# Designing a minibinder against ribosome-binding factor A

The target is ribosome-binding factor A from an unclassified member of the Cyanobacteriota.

Target sequence: MSNSRRVSRVAAQIKREISQIILHEIKDERVLSGMVTVTDVDISGDLQHAKVFVSIYGAKDVKASSMAGIKSVTPEIRNHLAHRMRLRRTPELVFMEDNSLEKTTHVLTLLNHLNLQRQNQLDDCSSVQPYSLD

Starting binder sequence: QSLREELEELRDEIYEFEEENKKLDKSEVTAFLIALNFFLRTGSEEAEKLAKEEAEKVKELIKEKKKNQ

This is the structural model for those sequences.
């Protein structure tokens, strides 16, 4: 159906725009500190609801802080999306944390090494342990 | 910034490819997206190298899917 193809094209654009908004437009320090990555977006067929899956780098307190930041700026993200796409009705956004980073062992290992190097240059890291590799 | 632009273009290609009812290996796509995000936020050369390595894996996945279609 032509509506199905149009829906798929708009969904891809929504996914792209949400990722760019989080990367470039959101300046909340909690969101920035968690290195939030959009890993997947599940968009309903009517384009009215979007589940945005995110991976967050950090210990449990950083993860909680970043999720709180994301939830507090969700209206701002939605507003940016509406302006960028000129939609009649912008989808409601629900952000969900997933464990995608923990499943990507080689990436997690590199990020942990990079974080330790940066901590050694500023101050010693607190008692926070790196993420489990498995 | 030619590499940065290339990696961002690949990310956009992945989004379009997945929405056209073509599935890619989620673990490789996720690895690439995370590495790219870390590179874009930090400018780290190590993150750049990892993002490039993951990008090559995803490019092969896309090529394989296109060949089967």
């Amino acid at each position: 159906m032509s509506n199905s193809r149009r829906v798929s094209r708009v969904a891809a654009q929504i996914k792209r725009e949400i990722s760019q908004i989080i990367l470039h437009e959101i300046k909340d320090e909690r969101v920035l500190s968690g290195m939030v990555t959009v890993t997947d977006v599940d968009i309903s067929g009517d384009l009215q609801h979007a589940k945005v899956f995110v991976s967050i780098y950090g210990a449990k307190d950083v993860k909680a802080s970043s999720m709180a930041g994301i939830k507090s700026v969700t209206p701002e993200i939605r507003n940016h999306l509406a302006h960028r796409m000129r939609l009649r009705r912008t989808p409601e956004l629900v952000f969900m944390e997933d464990n995608s980073l923990e499943k990507t062992t080689h990436v997690l290992t590199l990020l942990n090494h990079l974080n330790l190097q940066r901590q050694n240059q500023l101050d010693d890291c607190s008692s926070v342990q790196p993420y489990s590799l498995d | 910034q030619s590499l940065r632009e290339e990696l961002e273009e690949l990310r956009d290609e992945i989004y379009e490819f997945e929405e056209e009812n073509k599935k890619l290996d989620k673990s490789e796509v996720t690895a690439f997206l995370i590495a790219l995000n870390f590179f874009l936020r930090t400018g780290s050369e190590e993150a750049e190298k990892l993002a490039k390595e993951e990008a090559e894996k995803v490019k092969e996945l896309i090529k394989e899917k296109k060949k089967n279609q």

All structures and binding outcomes described here are computed, not measured.

## Helix 2 and its surroundings

Problem: How does E18R + L40Q + R41K + E54D affect the starting binder?

Solution: Predicted affinity falls, so the parent sequence stays. In helix 2, Lys41 trades arginine's hydrogen bond to the target's Ile22 backbone for one to Val36, and polar Gln40 replaces leucine against target Leu23. Arg18 in helix 1 gains a salt bridge to target Asp40, while position 54 in helix 3 remains peripheral. Poorer hydrophobic packing may contribute, but no mutation can be singled out.

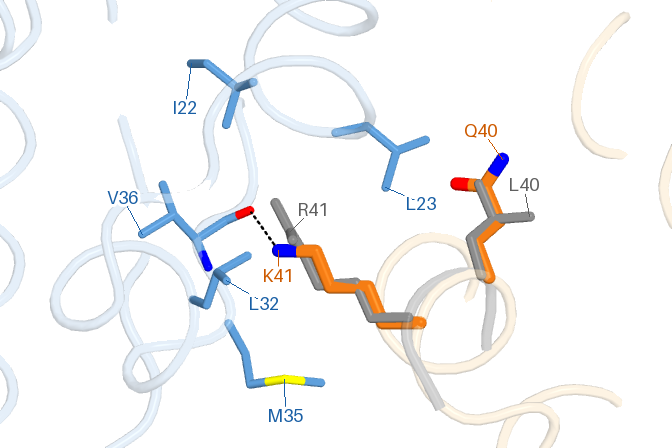
R41K and L40Q near target Ile22, Leu23, Met35 and Val36, with old side chains gray, new ones orange and target residues blue. Throughout, dashed lines are the polar contacts of just the one model drawn; some don't hold up in repeat predictions, and the text doesn't count them.

Problem: Ala31 in helix 2 grazes target Thr104, His106 and Val107. What does A31L do?

Solution: Predicted affinity rises sharply, and this mutant becomes the parent sequence. Leucine packs against target Lys103 and Val107, probably filling space that alanine leaves empty. The binder also shifts, and its Glu19 switches salt-bridge partners from target Lys15 to Arg16, so the benefit may not be purely local.

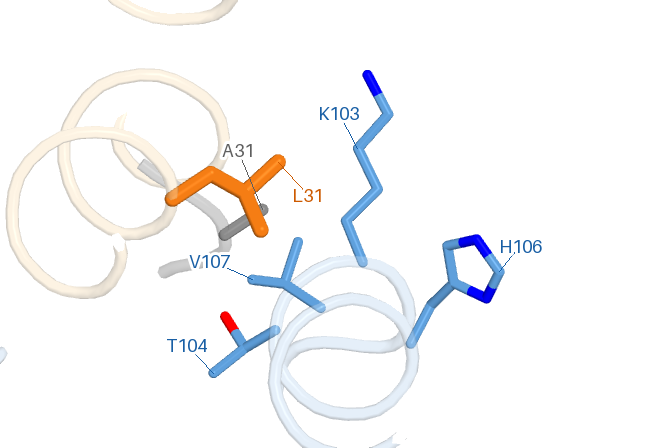
A31L with target Lys103, Thr104, His106 and Val107.

Problem: What follows when I34L exchanges one isomer for another in helix 2?

Solution: The mutant is predicted to bind far worse and is dropped. Ile34 rests on target Thr37 and Thr104, whereas leucine meets Met35 and Leu111. The binder moves, and its Asn37 loses hydrogen bonds to the target backbone at Met35 and Val36. Isoleucine's branching seems to suit this strand better, although the two side chains are equal in size.

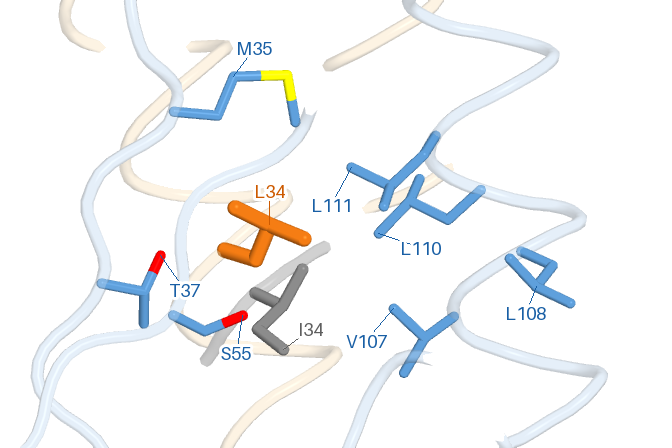
I34L with target Met35, Thr37 and Leu111.

## Helix 1 and the target's basic helix

Problem: Glu19 in helix 1 forms a salt bridge with target Arg16. How does E19I fare?

Solution: Predicted affinity is higher, and E19I joins the parent sequence. Isoleucine gives up the salt bridge but lies against target Arg9, Ala12, Gln13 and Arg16. Long polar side chains have nonpolar stems, and covering these along with Ala12 plausibly outweighs the lost charge pair. Binder Tyr15 also gains a hydrogen bond to target Ser19.

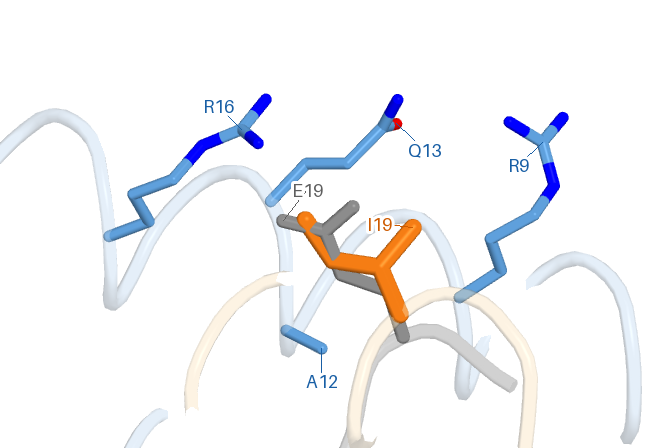
E19I with target Arg9, Ala12, Gln13 and Arg16.

Problem: What is the effect of I19E + L31S + R41K + T42F, spanning helices 1 and 2?

Solution: The combination is expected to hurt and is not kept. Glu19 regains its salt bridge but stops packing against target Arg9, and Ser31 only brushes target Val107. Lys41 loses target Leu23, while Phe42 adds target Arg118. Removing two favorable hydrophobic side chains is a likely cause, though the four effects are not separated.

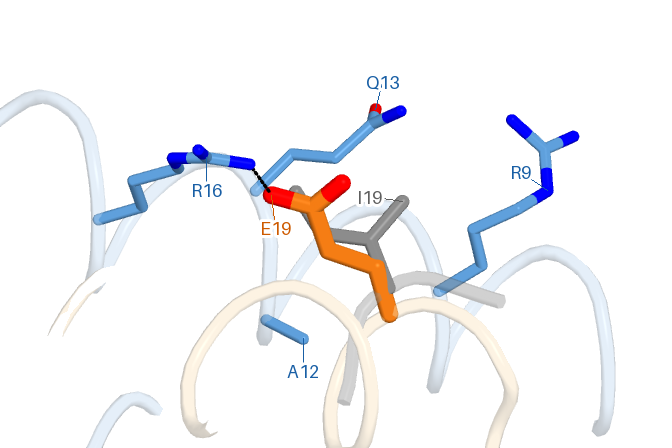
I19E with target Arg9, Ala12, Gln13 and Arg16.

## The target's strand and the Met35 loop

Problem: How does T30N + F38I + R41H + E45P, in helices 2 and 3, compare with the parent sequence?

Solution: It is predicted to bind better, and all four mutations carry forward. Asn30 keeps threonine's contact with target Thr39 and adds a hydrogen bond to its backbone. Ile38 retains target Met35 but exchanges Tyr57, Leu111 and Asn115 for Leu110. His41 keeps target Met35 and leaves Leu23, while position 45 has no stable contact before or after. Binder Ile34 also gains target Ser55. The fit along the strands may improve, but the credit belongs to the set.

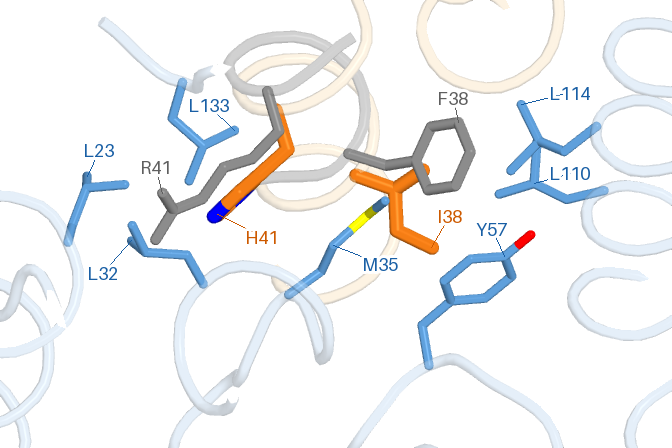
R41H and F38I with target Leu23, Met35, Tyr57 and Leu110.

Problem: What happens when N30S shortens this helix 2 side chain?

Solution: Predicted affinity is about the same, and Asn30 stays. Serine still touches target Thr39 but lacks the backbone hydrogen bond, suggesting that this bond is dispensable.

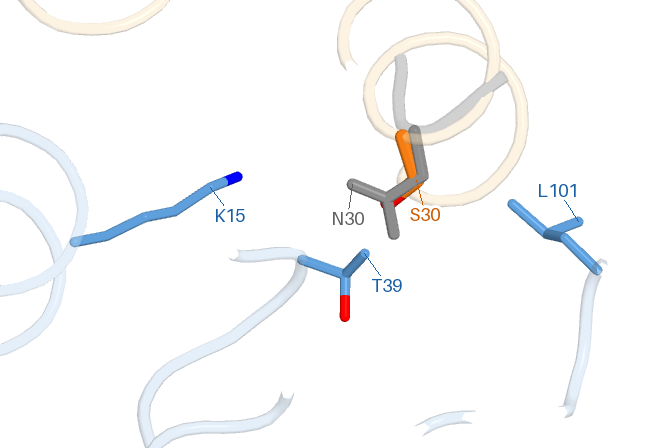
N30S with target Lys15, Thr39 and Leu101.

Problem: His41 in helix 2 leans on target Met35. What does H41Y change?

Solution: Predicted binding hardly moves, so the parent sequence keeps histidine. The larger ring adds target Leu23 and Leu32, but binder Asn37 loses its hydrogen bond to the target's Met35 backbone. Gain and loss may cancel.

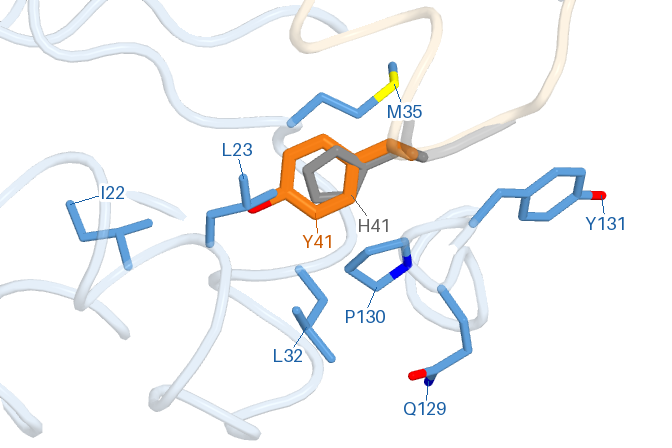
H41Y with target Leu23, Leu32 and Met35.

## The rim along the target's His106 helix

Problem: Lys57 in helix 3 lies near target His106. How does K57T fare?

Solution: The mutation is expected to be neutral and is not retained. Lysine only grazes the histidine, and threonine makes no lasting contact, so there is apparently little to lose.

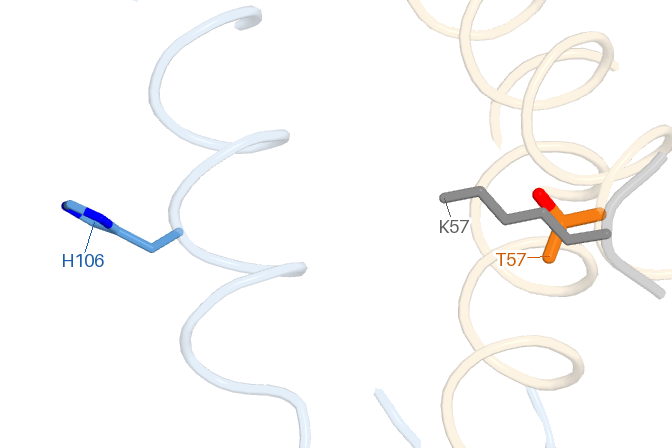
K57T with target His106.

Problem: What comes of S44F, in the loop between helices 2 and 3?

Solution: Predicted affinity stays level, and Ser44 remains. Serine skims target Leu110 and Leu114, whereas phenylalanine settles against His113 and Gln117. These new contacts bring no evident benefit, perhaps because they lie at the exposed edge.

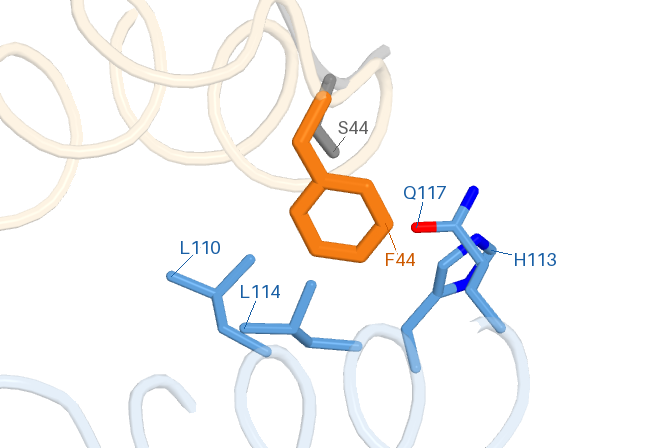
S44F with target Leu110, His113, Leu114 and Gln117.

## Across the face of helices 1 and 2

Problem: How does the binder respond to I19S in helix 1?

Solution: Predicted affinity falls steeply, and Ile19 is kept. Serine scarcely reaches target Arg9 and Ala12 and loses Gln13 and Arg16. Together with the glutamate comparison, this suggests that the site favors nonpolar bulk.

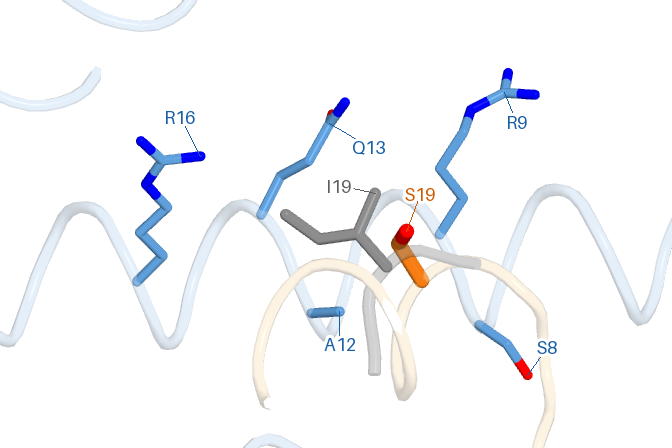
I19S with target Arg9, Ala12, Gln13 and Arg16.

Problem: Y15G + I34L + I38M + E54T alters all three helices. What is the result?

Solution: This mutant is predicted to bind much worse and is set aside. Gly15 loses tyrosine's packing against target Arg16 and its hydrogen bond to Ser19, and glycine also tends to destabilize helices. Leu34 keeps target Leu101 but loses Thr37 and Ser55. Met38 exchanges target Met35 for Tyr57 and Leu114, and Thr54 gives up a faint contact. I34L is unfavorable alone in an earlier parent sequence, so Y15G cannot take all the blame.

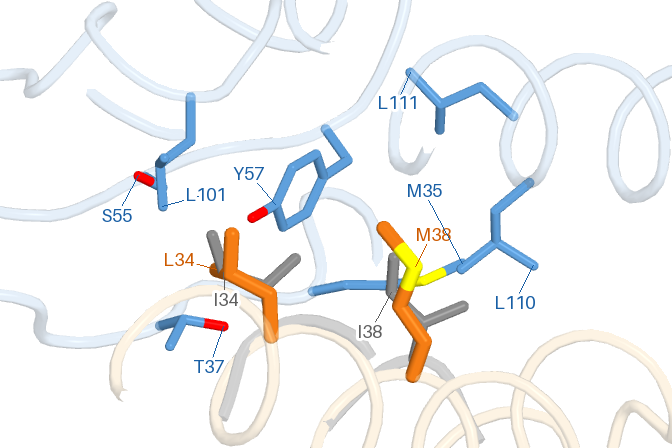
I38M and I34L with target Met35, Thr37, Ser55, Tyr57 and Leu101.

Problem: What does I19L + N30S + L33D + N37G do in helices 1 and 2?

Solution: Predicted affinity is far lower, and the parent sequence stands. Gly37 loses asparagine's hydrogen bonds to target Thr37 and the backbone of Met35 and Val36. Leu19 retains only target Arg9 among isoleucine's partners. Asp33 forms a salt bridge with target Lys15, which leucine merely grazed, but this does not rescue the mutant. Since N30S is neutral alone, the losses at positions 19 and 37 are plausible causes, though neither is isolated.

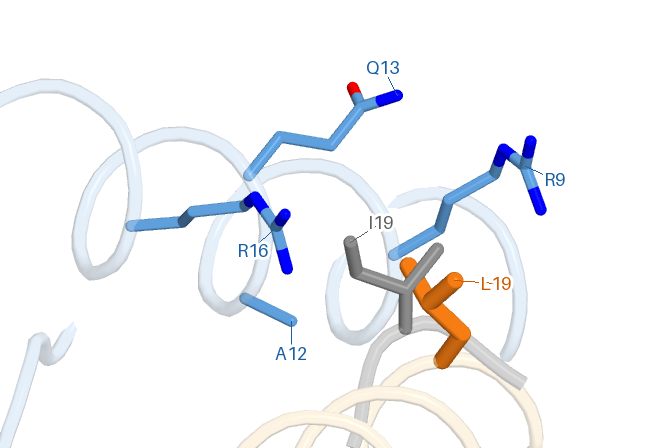
I19L with target Arg9, Ala12, Gln13 and Arg16.

## The flanking contacts of helices 1 and 3

Problem: Ala47 in helix 3 sits against target Leu110. How does A47F compare?

Solution: The mutant is predicted to bind about equally well, and Ala47 stays. Phenylalanine extends the contact to target Leu111 and Leu114. The contacts do not explain why this hydrophobic match yields no gain.

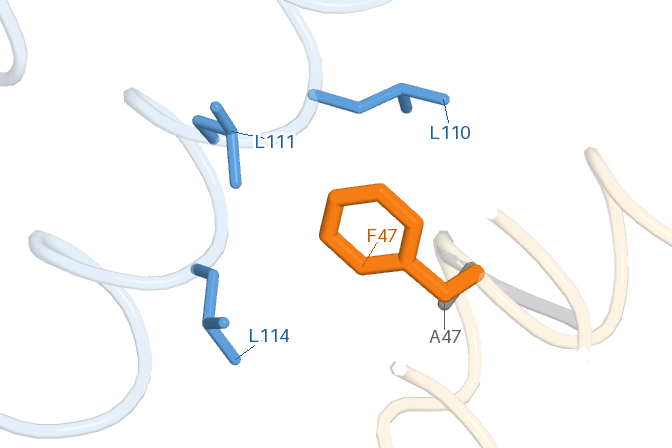
A47F with target Leu110, Leu111 and Leu114.

Problem: Glu18 in helix 1 faces target Lys15. What is the effect of E18M?

Solution: E18M is expected to hurt greatly and is discarded. Glutamate both packs against Lys15 and forms a salt bridge with it, which uncharged methionine cannot do. Losing that charge pair may be the cause, but the mutant cannot be placed reliably on the target, so its contacts are unknown.

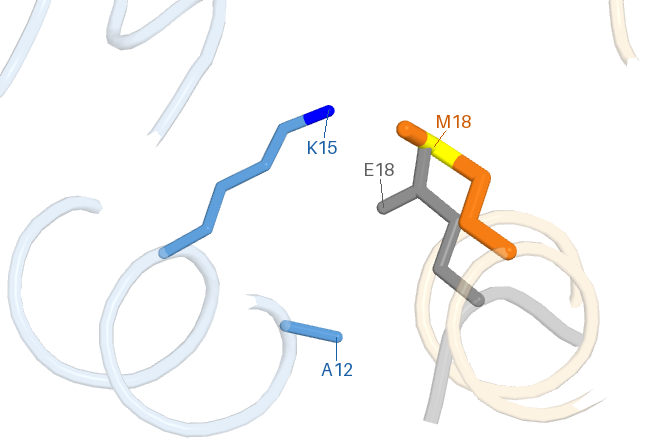
E18M, overlaid on the parent sequence's pose, with target Ala12 and Lys15.

Problem: What happens when E46R reverses a charge in helix 3?

Solution: Predicted affinity is essentially unchanged, and Glu46 remains. Both side chains rest against target His113, which suggests that this contact depends little on charge.

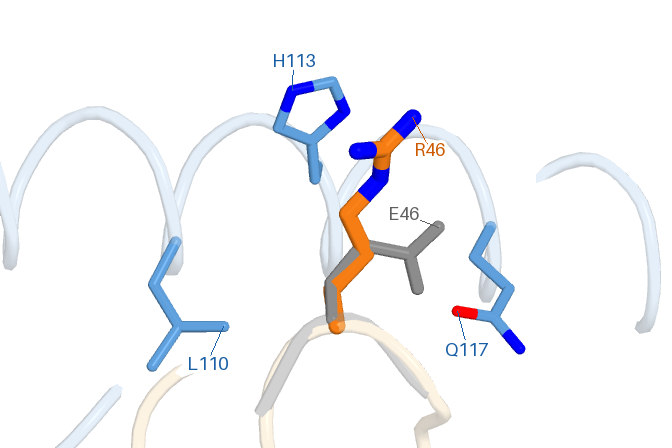
E46R with target Leu110, His113 and Gln117.

## The whole interface

The best design carries E19I + T30N + A31L + F38I + R41H + E45P. It is predicted to bind far better than the starting binder, and its interface is modelled with confidence.

Final binder sequence: QSLREELEELRDEIYEFEIENKKLDKSEVNLFLIALNIFLHTGSPEAEKLAKEEAEKVKELIKEKKKNQ

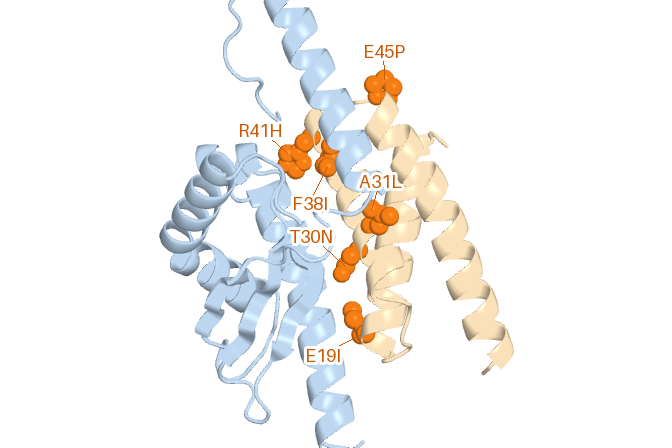
The final complex, with the target pale blue, the binder pale orange and side chains that differ from the start as orange spheres.

On binder helix 1, the predictions favor isoleucine at 19 to cover the patch around target Ala12, and glutamate at 18 to pair with target Lys15. On helix 2, they favor leucine at 31 against the target's His106 helix and isoleucine at 34 over target Thr37. Binder Tyr15 and Asn37 supply hydrogen bonds that appear worth preserving, although they are replaced only alongside other mutations.

Binder positions 30, 41, 44, 46, 47 and 57 tolerate the single mutations tried, and larger aromatic side chains at 41, 44 or 47 bring no predicted gain. The predictions argue against serine or glutamate at 19, methionine at 18 and leucine at 34, and less directly against glycine at 15 or 37.